Antibody swaps against a HicB-like antitoxin

A leucine on a helix crowded with glutamates marks this site, a greasy spot in acidic surroundings with a strand alongside. The target is a HicB-like antitoxin domain-containing protein, and the binder is an antibody Fv. All complexes here are modeled, and all binding outcomes are predictions drawn from them.

Target: MEETYRFSAVVQKEGKWYVSWCPELDIASQGETIEEAIENLKEALELYLEDEDAQIPAAGQVFTTTVEVSSHAKTSHPVSS

Starting binder: VH: QVQLVQSGAEVKKPGSSVKVSCKASGGTSNRYVISWVRQAPGQGLEWMGWIITTKGKTNYAQKFQGRVIITADESSNTAYMELNSLKSEDTAVYYCAKLKVEPNYDEGGPRAKVFDIWGQGTMVTVSS VL: DIVLTQTPLSLPVSLGDQASISCRSSQSLLLLKGSYQLHWYLQKPGQSPKLLIYKVSNRFSGVPDRFSGSGSGTDFTLKISRVEAEDLGVYFCSQSLNPKSFTFGAGTKLELK

This is the structural model for those sequences.
Amino acid sequence: MEETYRFSAVVQKEGKWYVSWCPELDIASQGETIEEAIENLKEALELYLEDEDAQIPAAGQVFTTTVEVSSHAKTSHPVSS
Amino acid sequence: QVQLVQSGAEVKKPGSSVKVSCKASGGTSNRYVISWVRQAPGQGLEWMGWIITTKGKTNYAQKFQGRVIITADESSNTAYMELNSLKSEDTAVYYCAKLKVEPNYDEGGPRAKVFDIWGQGTMVTVSS
Amino acid sequence: DIVLTQTPLSLPVSLGDQASISCRSSQSLLLLKGSYQLHWYLQKPGQSPKLLIYKVSNRFSGVPDRFSGSGSGTDFTLKISRVEAEDLGVYFCSQSLNPKSFTFGAGTKLELK
């Protein structure tokens, strides 16, 4: 029986690479585009789940939000490339 | 304990194909990710591709795209690697290896992808 | 593809010596949280490769503590504090940044003088 699992995916740009990360399992990958980084992360998750020792974390344990913080004005810096 | 047992040595002529088998036994399931890695005499290791045996999903190293076909037979718990259009440069020992993503993780940083169990290797000699 | 360059290619030693093997990557192997996807394998004479160290410094099950790994960025080192006869063979570094490409160094042969 095939089951579908849902995991969080966080993508951030690191220079020319996009780094993708699944917080629940601490599995990560990278790509030259967001789409490639997500596809590579999905494959890494598939590789993990095929191991008989793989453990599935409890659902719904990752939450994301934004927070607003005040500070004195900063000069913007170029995004590293 | 999972063990990987490969088919025997082969001697092939240039232009032909070879198909090497890798049987997994001793585990509690028939679900594996099997990679193929080759080693030319006196040389280093070269990853060729992997297969998720239950899904038939594959990825191939760019160097072997179009020449390698990796398959699996779930009923016999056996993976296969077929290399076509053989040249003398393809003379090598061909290993299958189990690809494992760290399951017992308590270190900082993302889980590693490693080859933790290897077959005994299959010598393929390509000569005229 | 990511190229891994090992030095030296041959390392003659006496039993009991310290040994040091270097691996340099063509790009950073960092994948998050200061963690690098650099691994070491040992192939003893006549045997298949075996996993020795993963993620730079973690010893695989059954690996003696005389083996240690270090490094960051693109430069990595495997050290053996006191070489034993069972340590002889070829050492390979490897990287696994993404599931579509795995590469190995050319190997370093640890052999008796």

H: and L: mark the binder's heavy and light chains, each numbered sequentially. Unprefixed residues are the target's. Each design modifies the incumbent, the best binder so far.

Design 1 swaps R to Y at position H:31, Y to R at H:105 and K to W at L:33. The old residues hydrogen-bond to the L49 backbone, hydrogen-bond to D26, and salt-bridge D26 beside W21, respectively. Predicted binding verdict: worsened. H:R105 reaches the P23 and E24 backbones, but the new aromatics barely meet the target, and the lost polar bonds may outweigh that gain.

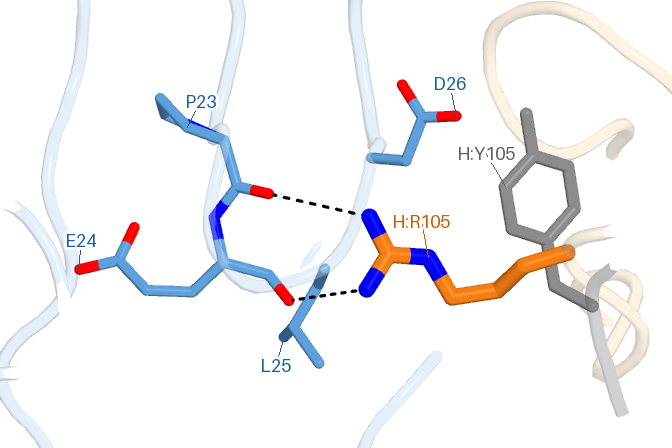
Y to R at H:105 near P23, E24 and D26, with the old side chain gray, the new one orange and target residues blue. The close-ups each come from a single predicted structure, whose polar contacts are dashed; the text counts only contacts that most of the models share.

Design 2 swaps K to D at H:55, P to S at H:103, L to E at L:31 and L to M at L:97. The originals salt-bridge E46 and rest on D53, A28/S29 and Q30, respectively. The set appears detrimental to predicted binding. L:M97 keeps Q30, but L:E31 loses S29 and H:D55 sits near E2. Added acids probably suit this acidic surface poorly.

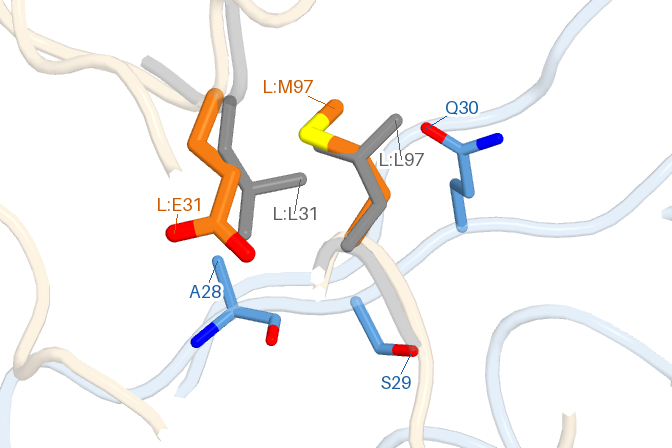
L to E at L:31 and L to M at L:97, beside A28, S29 and Q30.

Design 3 swaps R to K at H:31, I to V at H:52 and R to S at H:111. H:R31 bonds to L49, H:I52 covers L47 and E50, and H:R111 binds the L25 and D26 backbones while lying against I27 and Y48. Predicted affinity: a decline from the incumbent. The complex cannot be placed reliably, so blame is uncertain, though serine lacks arginine's reach.

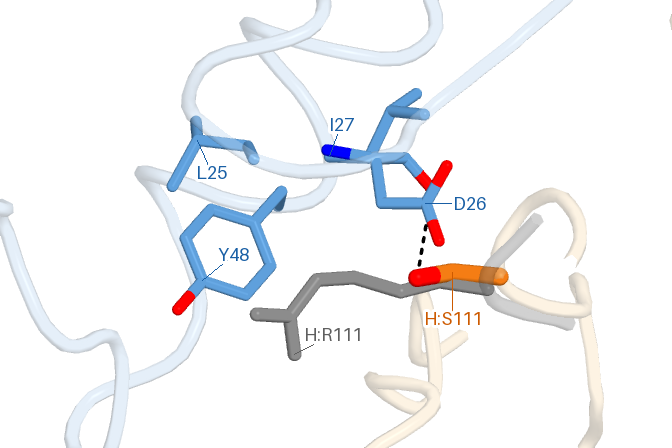
R to S at H:111, with L25, D26, I27 and Y48.

Design 4 swaps V to I at H:33 and L to Y at H:99. Both old residues touch L47, and H:V33 also touches E50. According to the prediction, the pair makes the binder worse at holding the target. Those contacts persist and others appear, but H:V101 leaves L47, H:P103 leaves D53 and H:Y105 loses its D26 bond. Extra bulk may displace the third heavy-chain loop.

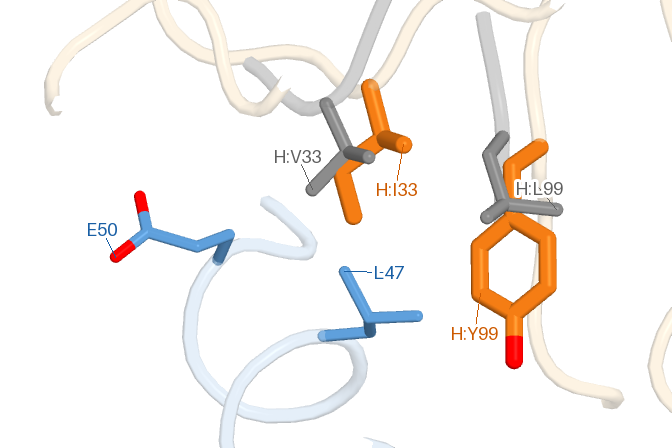
V to I at H:33 and L to Y at H:99, by L47 and E50.

Design 5 swaps V to L at H:33 (on L47 and E50), K to H at H:100 (salt-bridging D51 and D53), R to Y at H:111 (on L25 through I27 and Y48) and L to R at L:31 (on A28 and S29). Introduce these and predicted binding falls sharply. No dependable pose emerges, though giving up two cations near aspartates plausibly contributes.

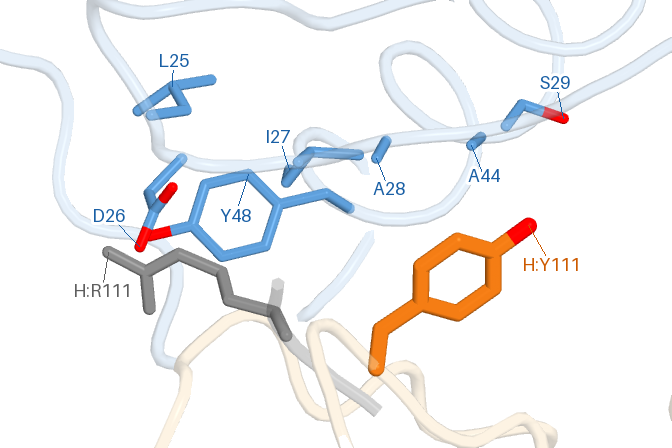
R to Y at H:111, with L25 through S29, A44 and Y48.

Design 6 swaps T to S at H:54, which hydrogen-bonds to E50, and L to I at H:99, which touches L47. Computed binding verdict: improved. H:S54 holds E50 through both backbone and side chain, while H:I99 only grazes L47. The smaller serine may let the loop settle closer. Both swaps carry forward.

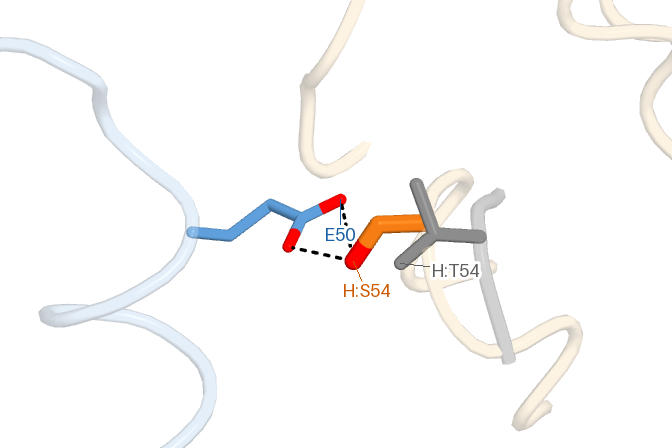
T to S at H:54, next to E50.

Design 7 swaps R to K at H:31 (now resting on E50), K to L at H:55 (salt-bridging E46) and K to I at H:113 (grazing A28, A44 and L47). The trio appears beneficial to modeled binding. H:K31 keeps E50, H:L55 lies against E2 and E46, and H:I113 and H:I99 close on L47. Nonpolar packing seems to repay the lost salt bridge. All three enter the incumbent.

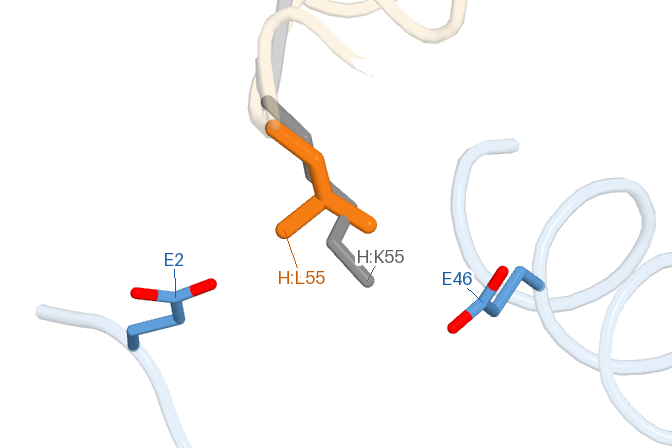
K to L at H:55, beside E2 and E46.

Design 8 swaps T to S at H:28 (bonded to E52), K to R at H:31 (on E50), L to K at H:55 (on E2 and E46) and I to L at H:113 (on L47). Expected affinity: below the incumbent. Salt bridges form to E50 and E46, but the E52 bond goes and H:L113 hardly reaches L47. Charge pairs that compete with water may be worth less than close fit.

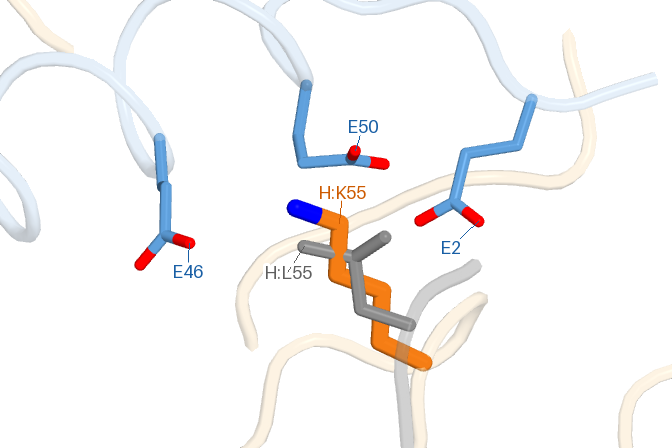
L to K at H:55, with E2, E46 and E50.

Design 9 swaps T to V at H:53, which bonds twice to E50, and R to Y at H:111, which bonds to L25 and D26. The prediction makes this binder far worse at holding the target. H:V53 loses E50, as does the H:S54 backbone. H:Y111 keeps D26, I27 and Y48 but drops L25. Missing hydrogen bonds at either spot could be responsible.

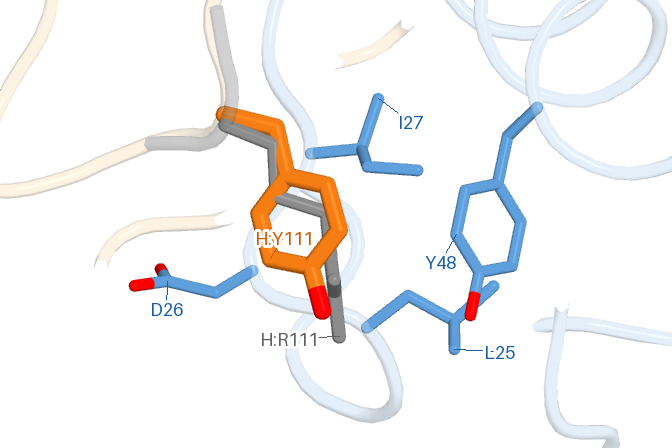
R to Y at H:111, against L25, D26, I27 and Y48.

Design 10 swaps V to A at H:33 (on L47 and E50), R to K at H:111 (on L25 through I27 and Y48), L to I at L:97 (on Q30) and N to T at L:98 (on N40). Introduce these and the model gives an improvement in binding. H:K111 preserves arginine's contacts, H:A33 touches only E50, and L:T98 and L:L31 join L:I97 on Q30. That fuller coverage may help, though no swap is isolated. All four carry forward.

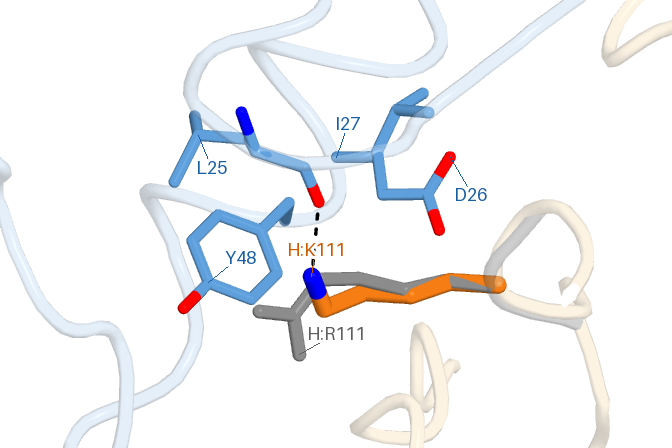
R to K at H:111, with L25, D26, I27 and Y48.

Design 11 swaps T to V at H:53 (bonded to E50), G to N at H:109 (grazing D26) and K to R at H:111 (bonded to L25 and D26). Predicted verdict: binding worsened. Contacts at H:109 and H:111 are unchanged, and an E39 salt bridge passes from L:K100 to H:K57. Valine keeps only the backbone bond to E50, making the missing hydroxyl a suspect.

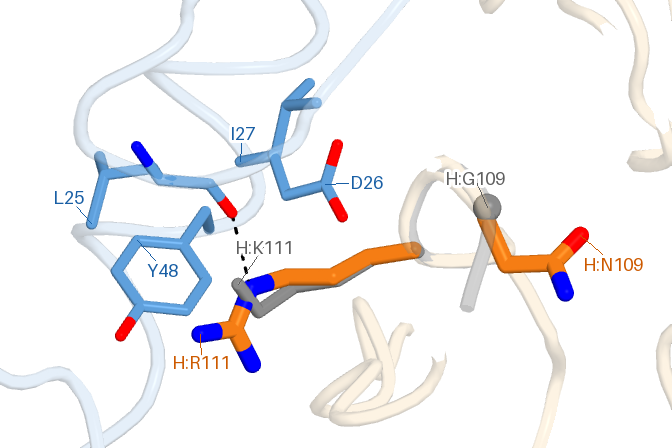
K to R at H:111 and G to N at H:109, near L25, D26, I27 and Y48.

Design 12 swaps T to S at H:28 (bonded to E52), T to V at H:53 (bonded to E50), K to N at H:111 (spanning L25 to Y48) and L to P at L:32 (on V19 and W21). The combination appears severely detrimental to computed binding. H:S28 holds E52, but H:V53 lacks the hydroxyl bond, L:P32 trades W21 for A28, and H:N111, probably too short, misses L25 and Y48.

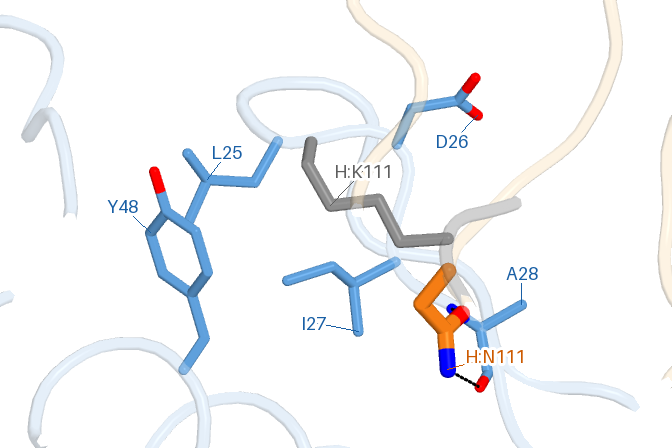
K to N at H:111, with L25 through A28 and Y48.

Design 13 swaps V to L at H:101 (on I27, L47 and Y48) and L to F at L:30 (grazing Q30). Predicted affinity: no real departure from the incumbent. Both keep their contacts, though H:I113 leaves L47. The hydrophobic patch apparently accepts either aliphatic residue. Neither swap is kept.

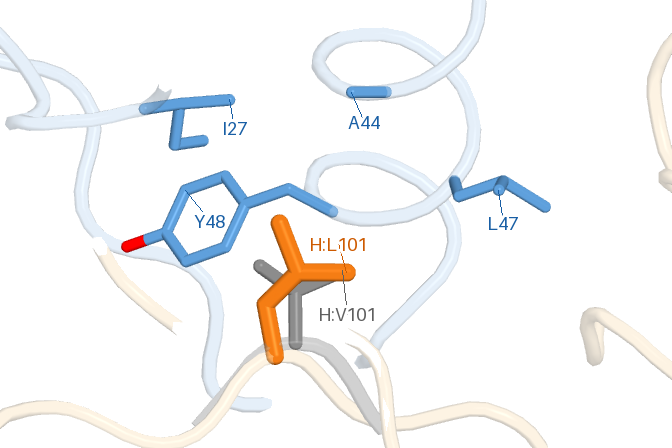
V to L at H:101, among I27, A44, L47 and Y48.

Design 14 swaps Y to R at H:32 (grazing E50) and L to F at L:32 (on V19 and W21). According to the prediction, the binder holds the target about as well as before. L:F32 covers the same residues. H:R32 gains a backbone bond to E50, perhaps offset by H:E74 approaching that acid. The incumbent stays.

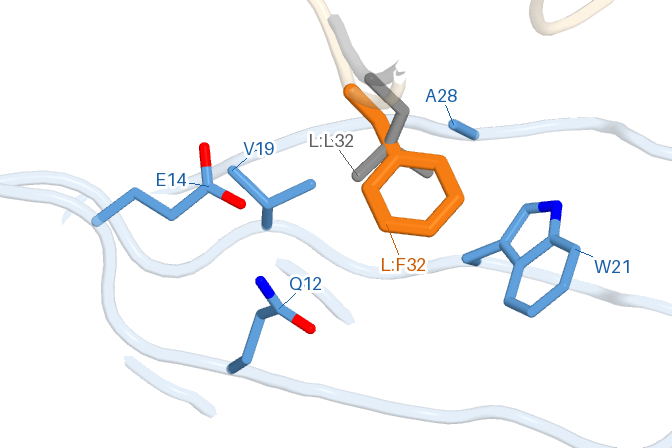
L to F at L:32, near V19, W21 and A28.

Design 15 swaps N to D at H:59 (bonded to E43) and L to G at L:31 (on A28, S29 and Q30). Introduce these and expected binding declines. H:D59 faces E43 with like charge, glycine leaves the strand uncovered, and H:I113 loses L47. Both repulsion and lost packing probably count.

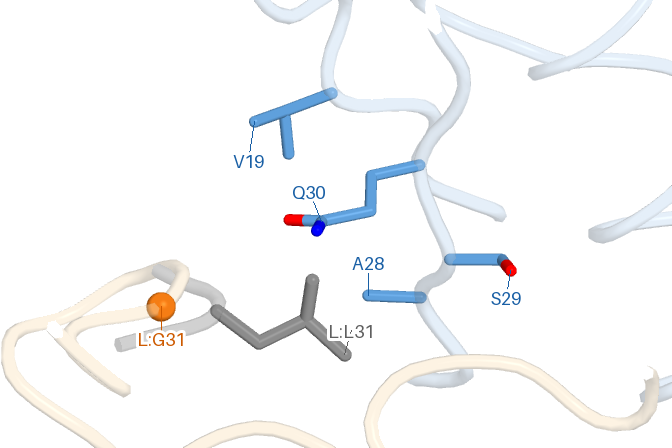
L to G at L:31, by V19, A28, S29 and Q30.

Design 10 is the overall best, predicted to bind far better than the start, with moderate confidence in its interface.

Final binder: VH: QVQLVQSGAEVKKPGSSVKVSCKASGGTSNKYAISWVRQAPGQGLEWMGWIITSLGKTNYAQKFQGRVIITADESSNTAYMELNSLKSEDTAVYYCAKIKVEPNYDEGGPKAIVFDIWGQGTMVTVSS VL: DIVLTQTPLSLPVSLGDQASISCRSSQSLLLLKGSYQLHWYLQKPGQSPKLLIYKVSNRFSGVPDRFSGSGSGTDFTLKISRVEAEDLGVYFCSQSITPKSFTFGAGTKLELK

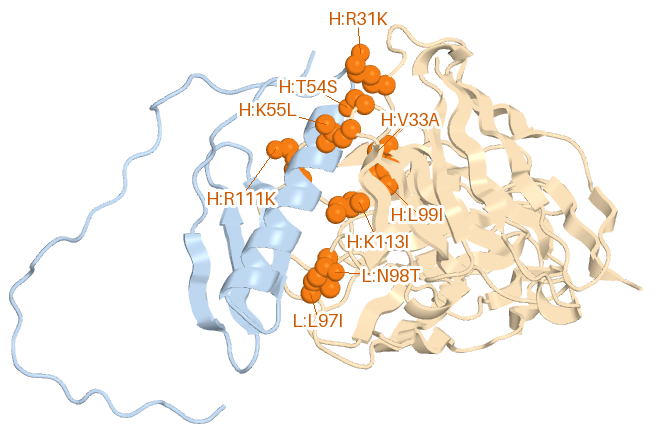
The final complex, with the target pale blue, the binder pale orange and side chains changed from the start as orange spheres.

The predictions favor aliphatic residues at H:99, H:101 and H:113 around L47, alongside H:W50 and H:I52, with leucine at H:55. They favor hydroxyls at H:53 and H:54 for E50, and a long cation at H:111, lysine in the best design, that reaches the L25 backbone while lying on I27 and Y48. The strand face suits nonpolar residues at L:31, L:32 and L:97, while lysines at H:57, H:100 and L:100 pair with surrounding acids.

Since swaps come in groups, individual preferences remain inferences. The models argue against acids at H:55 or H:59, added bulk at H:33 and H:99, valine at H:53, short or aromatic residues at H:111, and trading close packing for extra salt bridges.